Interviewer: What chemical problem does this site pose?

Designer: The target, an EVE domain-containing protein from a termite gut metagenome, presents nonpolar side chains on strands and helices, bordered by charged loops. A binder has to cover the oily part while accommodating its polar rim. All structures and binding effects here are computed, not measured.

Interviewer: The target sequence is: MGKQFFWVNHKQTCKQERGDNGNGSEDGYIWSPKKNSNGAINQTYENLTKVRVGDIIFSYADTKIEFIGIAKSIAYDAPKPSEFGNSGDNWDKSGWKVNVDFSYRIAPPFKPKAHIAVLERLWPSIHSPIQRNGNGNQCCYLAMLSNKLGEEILKLCKAETLIDYCQGEAIIQV

The starting binder, a 77-residue helical minibinder, is: NKEEKRVRAQILKFLQNMLQFYKQLRYYLDELRATKDPEDKKKYRKAIAKVLEKIKANRKKRRAFMKEVEERRKAAQ

Folding the sequences together gives this model.
Amino acid sequence: MGKQFFWVNHKQTCKQERGDNGNGSEDGYIWSPKKNSNGAINQTYENLTKVRVGDIIFSYADTKIEFIGIAKSIAYDAPKPSEFGNSGDNWDKSGWKVNVDFSYRIAPPFKPKAHIAVLERLWPSIHSPIQRNGNGNQCCYLAMLSNKLGEEILKLCKAETLIDYCQGEAIIQV
Amino acid sequence: NKEEKRVRAQILKFLQNMLQFYKQLRYYLDELRATKDPEDKKKYRKAIAKVLEKIKANRKKRRAFMKEVEERRKAAQ
């Protein structure tokens, strides 16, 4: 089974989650409540439980993907990170956490709004991380992307050489 | 810009290495979980340890490279 692609909308907390005051760290993470504050299920929070070690997580904030993250863990139960301070004060104290290496900065960053036509038919039909007008979807924390969309984003990031390493079986050396 | 292209290429190389290593790690973890043979378990545990060391080494190289890039950028300002 190949790698999965995810997209995290985390402007409020991206400095903490990316680590190193937003400059990106090998010891980053993503965190969400397990449920909305009213107790309702939120599929974009449940998507953290779908992450596997080695999956790609595109980090979106301020209209751009600036980092490519690699998941270092599956989801585990953890309280809201204390470094969030007042960010997410209305969030559940118990949540899902995935450790993520966010140390791979893309320069120049990928701006989805500049590529609406190219990506038009690839966005998820529900819980899309991007609205039709190209703006971030504030109601979506973690989106699971199709392989086609993830690969197209890599191409637009000028990182298409990664595609071969995202697909297929492991190359095992004796 | 020549310097920017060089840095981008090297960052992508570190990332390619990590994707390869995590693919290998997932394979060995799956095989370890599937086998009942104690000798196979030893083999896969050793392979996992080697992959973890490769991951650690790749991160160390990336940190050193980025430190030199930052120093070069400061010197050029």

What happens in the first round, with F14I/K23W/R63Y?

Designer: Predicted binding is much weaker, so the starting design remains the incumbent. On the binder's first helix, Lys23 hydrogen-bonds to the backbone of target Tyr165 and Gln167, whereas tryptophan lies against target Gly2 and Lys3. On the second helix, Arg63 gives up its salt bridge to target Glu26. Position 14 has little contact either way. The lost polar bonds may matter, but the replacements cannot be judged separately.

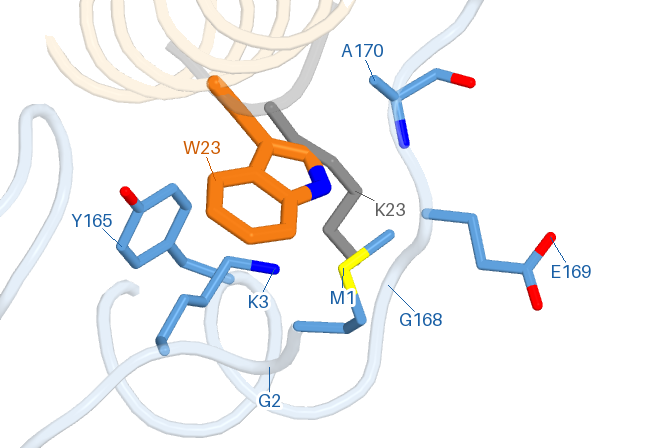
K23W near target Gly2, Lys3 and Tyr165, with the old side chain gray, the new one orange and target residues blue. Throughout, dashed lines are the polar contacts of just the one model drawn; the text goes by what most predictions agree on, which may be fewer bonds.

Interviewer: And R8K/K23E/R62A?

Designer: Predicted affinity decreases sharply, and the binder shifts. Its Lys8 still bonds to the target backbone, but Glu23 only grazes the target's N-terminus. Alanine cannot replace binder Arg62, which pairs with target Glu26, hydrogen-bonds to Ser103 and rests on Tyr104.

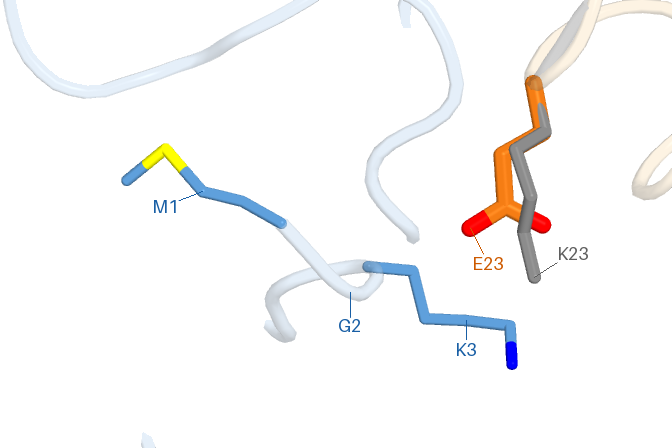
K23E beside target Met1, Gly2 and Lys3, with the old binder overlaid on the new pose.

Interviewer: What about R26G alone?

Designer: It is predicted to impair binding. Binder Arg26, on the first helix, bonds to the backbone of target Val53 and pairs with Asp55. Glycine does neither, and the pose moves. Its flexibility could also loosen the helix.

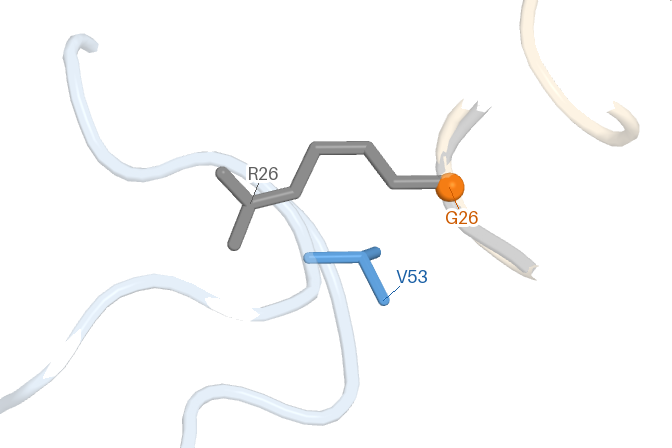
R26G near target Val53, with the old binder overlaid on the new pose.

Interviewer: How does R8Q/Q24H/R62K fare?

Designer: It scores about level with the incumbent, which stays. Binder position 8 trades a backbone hydrogen bond at target Lys158 for one at Ala107, and position 24 trades its bond to target Ile171 for packing on Ile172. Binder Lys62 keeps the links to target Glu26 and Ser103, suggesting that another long, positive side chain can serve there.

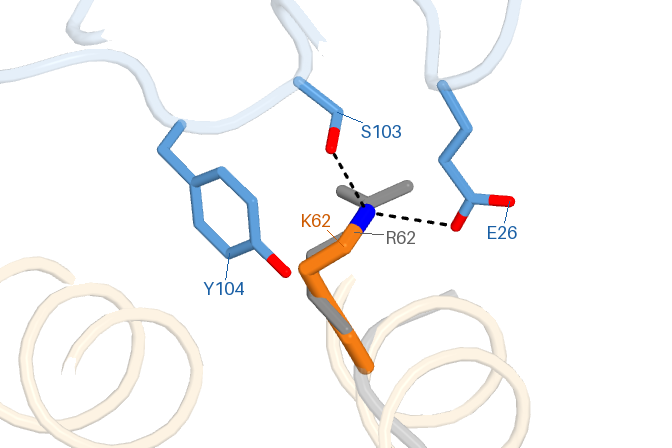
R62K with target Glu26, Ser103 and Tyr104.

Interviewer: What does I11L/L19A/Y22L do?

Designer: It scores far below the incumbent, and its placement is too uncertain to describe new contacts. In the incumbent's first helix, Ile11 touches target Tyr104, Leu19 covers target Ile56, Ile70 and Leu162, and Tyr22 lies over target Val53 and Ile70. Shrinking the latter two plausibly leaves that nonpolar surface poorly filled.

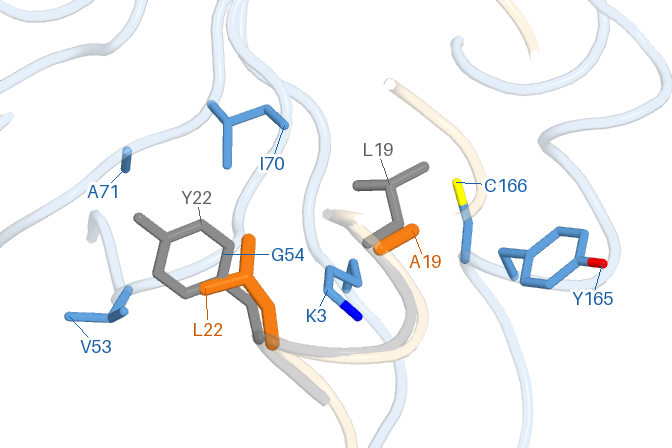
Y22L and L19A near target Val53 and Ile70, with the variant overlaid on the earlier pose.

Interviewer: And R8F/Y27W/R63W?

Designer: Predicted binding is far weaker, again without a reliable pose. The aromatics replace binder arginines that bond to target Lys158 and Glu26, and a tyrosine resting on target Ala170 and Ile172. Lost polar bonds or added bulk could be responsible.

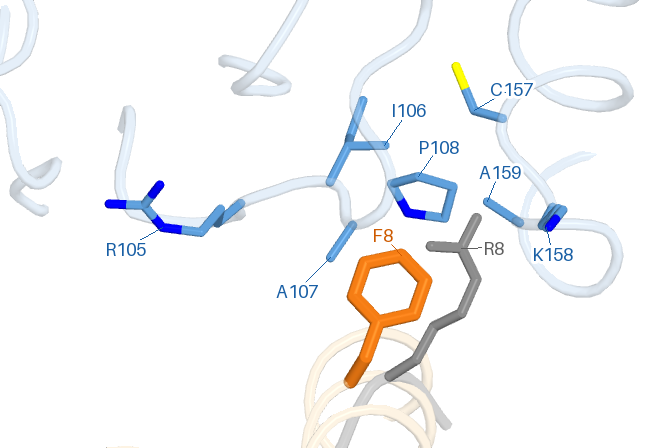
R8F near target Ala107, Lys158 and Ala159.

Interviewer: What comes of L15F?

Designer: This design is predicted to bind more tightly and becomes the incumbent. Phenylalanine, on the first helix, keeps leucine's contacts with target Ile68, Ile70, Tyr104 and Leu162 and adds Gly69. Binder Met18 also reaches target Ile70, although binder Arg8 leaves target Lys158. The ring may cover this nonpolar patch more fully in this setting.

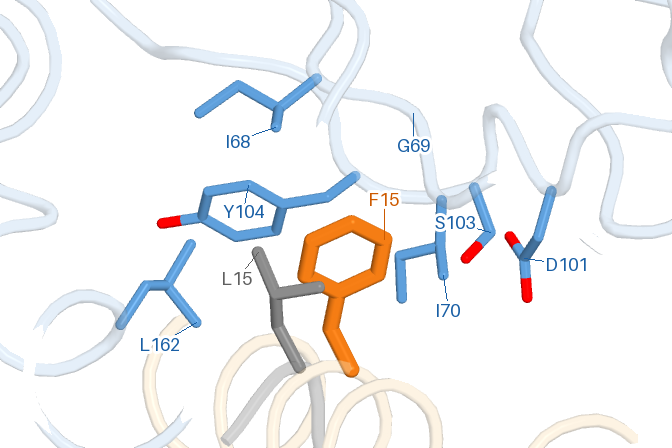
L15F among target Ile68, Gly69, Ile70, Tyr104 and Leu162.

Interviewer: With Phe15 in place, what about Q16E/R33Q/R62E?

Designer: Predicted affinity decreases, and the binder adopts a different pose. Its position 16 leaves target Thr161 and Tyr165 for a salt bridge with Lys158. Binder Gln33 removes a like-charge encounter with target Arg52, while binder Glu62 bonds to target Tyr104 instead of the Ser103 backbone. Attractive individual contacts need not add up to a better interface.

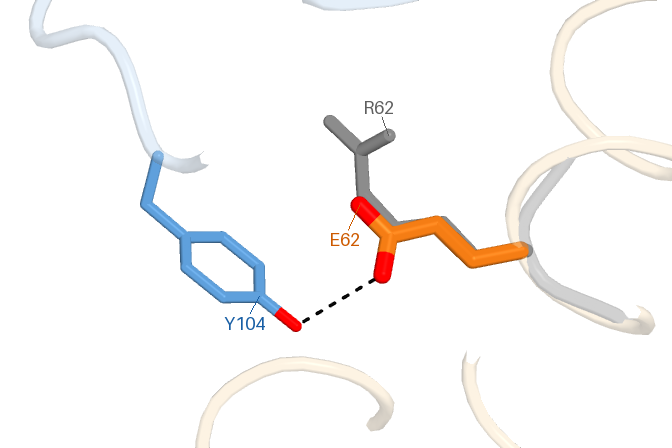
R62E beside target Tyr104, with the old binder overlaid on the new pose.

Interviewer: And Y28R?

Designer: Predicted binding is essentially unchanged, so the incumbent stays. Binder Tyr28 bonds to the backbone of target Ile171 and touches Val174, while arginine finds no lasting partner. These contacts with the target's tail appear dispensable.

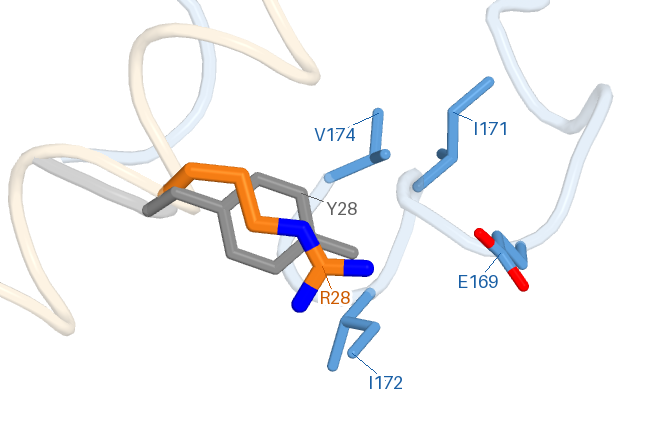
Y28R near target Ile171, Ile172 and Val174.

Interviewer: How about R8I?

Designer: It is predicted to bind far more weakly. Binder Arg8 rests on target Ala107, but isoleucine makes no stable contact. The pose shifts, and binder Phe15 loses target Gly69 and Leu162. A polar side chain may help seat this end of the helix, though the single contact lost at position 8 hardly explains so large a drop.

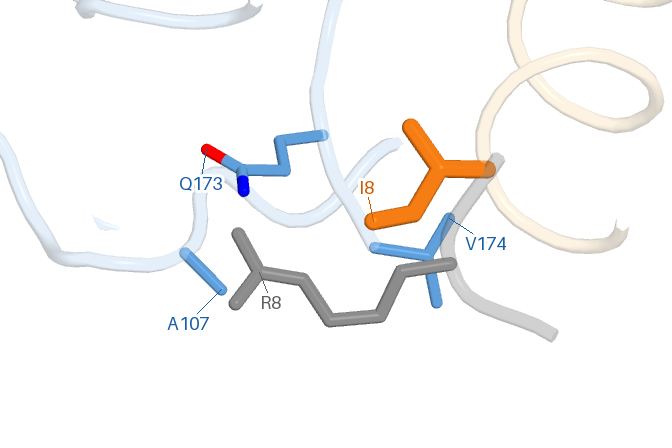
R8I with target Ala107, Gln173 and Val174.

Interviewer: What follows from Q16R/F21L/K23L?

Designer: Predicted binding is stronger, and this becomes the incumbent. Binder Arg16 exchanges glutamine's hydrogen bond to target Thr161 for one to Tyr165, and lies along Thr161, Leu162 and Tyr165. Binder Leu23 gives up lysine's backbone bond to target Gly54 but packs against Gly54 and Tyr165. Position 21 has no lasting contact before or after. Fuller coverage of target Tyr165 may help, but no replacement can take sole credit.

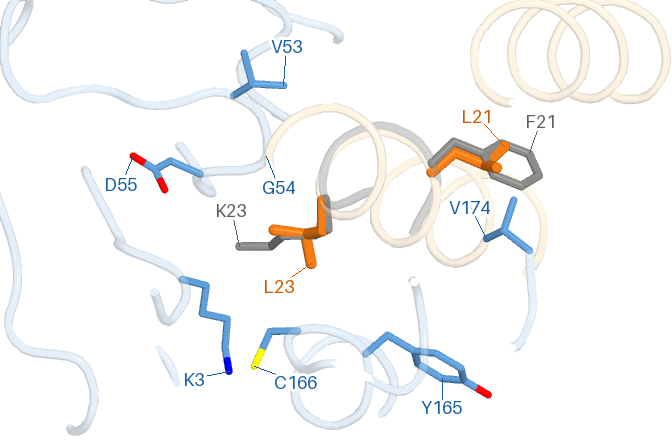
K23L and F21L, with target Gly54, Tyr165 and Cys166.

Interviewer: From that design, what does L19Q/Y22F/Y27L give?

Designer: A large decrease in predicted affinity, with a shifted pose. Binder Gln19 bonds to the backbone of target Gly54 but loses leucine's packing on Ile70 and Leu162. Binder Phe22 keeps tyrosine's partners, and position 27 has none either way. A polar amide on the oily patch is the likeliest cause, though it is not tested alone.

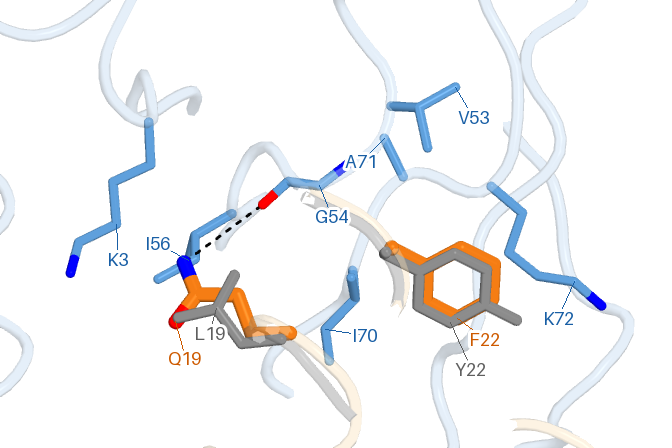
Y22F and L19Q near target Gly54, Ile56 and Ile70, with the old binder overlaid on the new pose.

Interviewer: And R26S/K54E/R59I?

Designer: It scores about the same and is not kept. Binder Ser26 touches target Val53 but loses arginine's backbone bonds and Asp55 salt bridge. On the second helix, Ile59 still touches target Glu26 without pairing with it or Asp27, and Glu54 has no steady partner. Removing like charges near target Arg52 and Lys72 may compensate. Arg26 thus seems replaceable here, despite the glycine result.

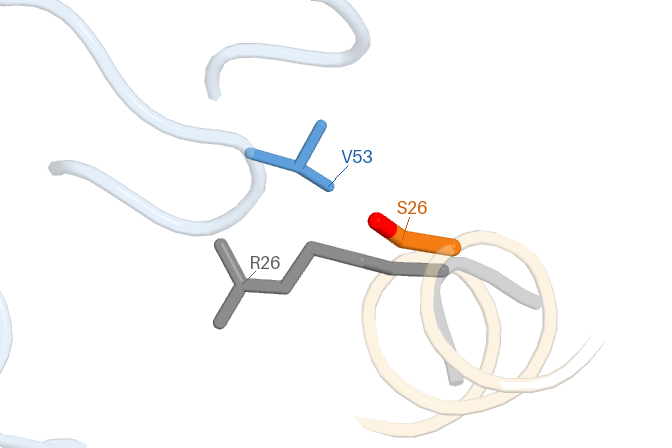
R26S beside target Val53, with the old binder overlaid on the new pose.

Interviewer: What about K54Q alone?

Designer: Predicted affinity holds steady, as does the incumbent. Binder Lys54 only brushes target Val174, so glutamine has little to lose.

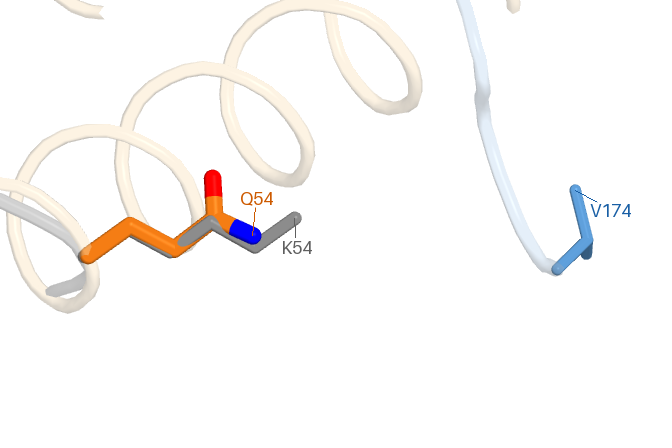
K54Q near target Val174.

Interviewer: And R62T?

Designer: The replacement is predicted to impair binding. Threonine loses binder Arg62's hydrogen bond to the backbone of target Ser103, probably because it is too short. The pose shifts, and binder Arg8 and Ile11 lose target Ala107 and Tyr104, respectively.

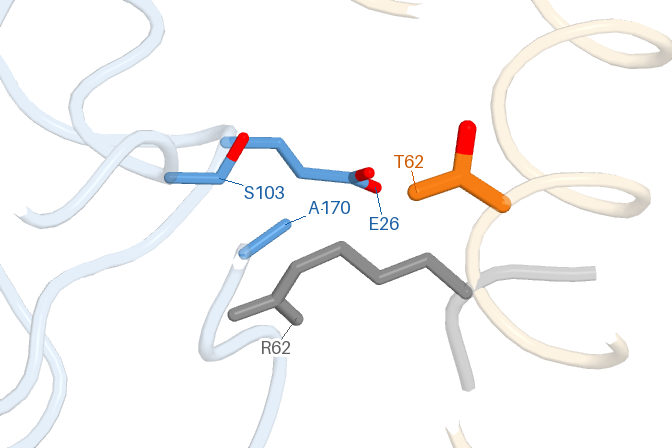
R62T with target Glu26 and Ser103.

Interviewer: How does R16N/K54H/R59M compare?

Designer: Predicted binding barely changes, so the incumbent stays. Binder Asn16 keeps only target Leu162, Met59 touches target Glu26 without salt bridges, and His54 grazes target Ile172. A new bond from binder Gln20 to the backbone of target Asp164 may offset the losses. Neither replaced arginine looks essential.

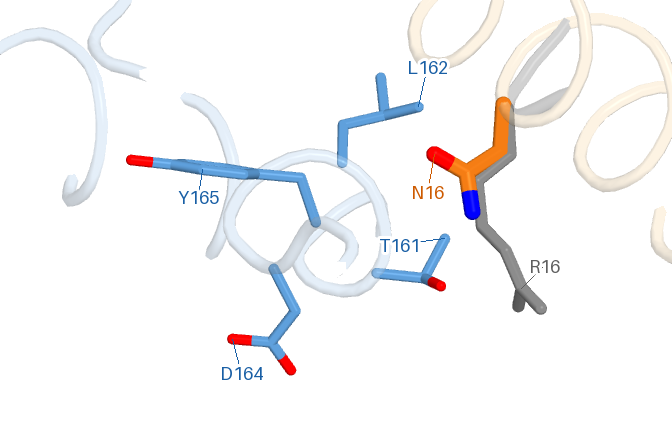
R16N near target Thr161, Leu162 and Tyr165.

Interviewer: And F15L/L23V/K54R?

Designer: It scores on a par with the incumbent and is not adopted. Binder Leu15 loses target Gly69, Val23 keeps target Tyr165 while swapping Gly54 for Cys166, and Arg54 finds no partner. New salt bridges, from binder Arg16 to target Asp164 and binder Arg62 to target Glu26, may compensate. Phenylalanine's advantage seems to depend on its surroundings.

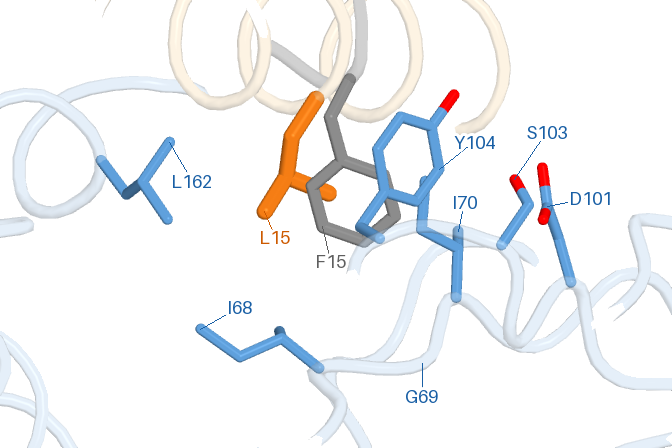
F15L among target Ile68, Gly69, Ile70 and Tyr104.

Interviewer: Which design is best overall?

Designer: The one carrying L15F/Q16R/F21L/K23L. It is predicted to bind more tightly than the start, with a confidently modelled interface.

Its sequence is: NKEEKRVRAQILKFFRNMLQLYLQLRYYLDELRATKDPEDKKKYRKAIAKVLEKIKANRKKRRAFMKEVEERRKAAQ

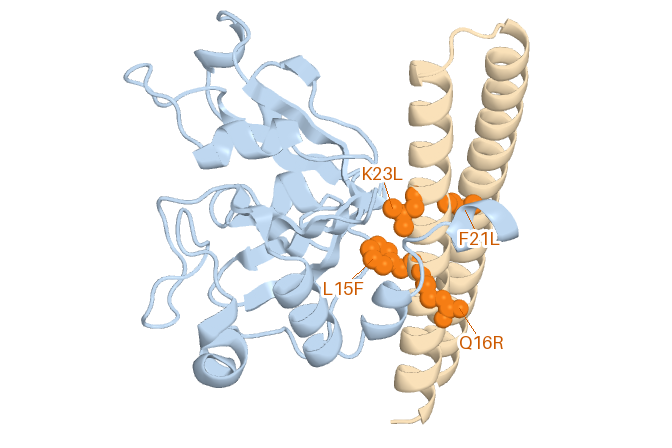
The final complex, with the target pale blue, the binder pale orange and side chains that differ from the start as orange spheres.

Interviewer: What does this target want from a binder?

Designer: The predictions favor a helix that lays nonpolar side chains across target Ile56, Ile68, Ile70, Tyr104 and Leu162. That means phenylalanine, or in some settings leucine, at binder position 15 and leucine at 19, flanked by Ile11, Leu12, Met18 and Tyr22. Against target Tyr165, they favor Arg16 together with an aliphatic residue at 23, although asparagine at 16 is tolerated in combination.

At the rim, they favor a long, positive side chain at binder position 62 to reach target Ser103, and a hydrogen-bond donor such as arginine or glutamine at 8. Binder positions 28, 54 and 59 appear permissive.

They disfavor isoleucine at 8, glycine at 26 and threonine at 62. Small or polar residues at 19, and tryptophan or glutamate at 23, also look best avoided, though that evidence comes only from combined replacements.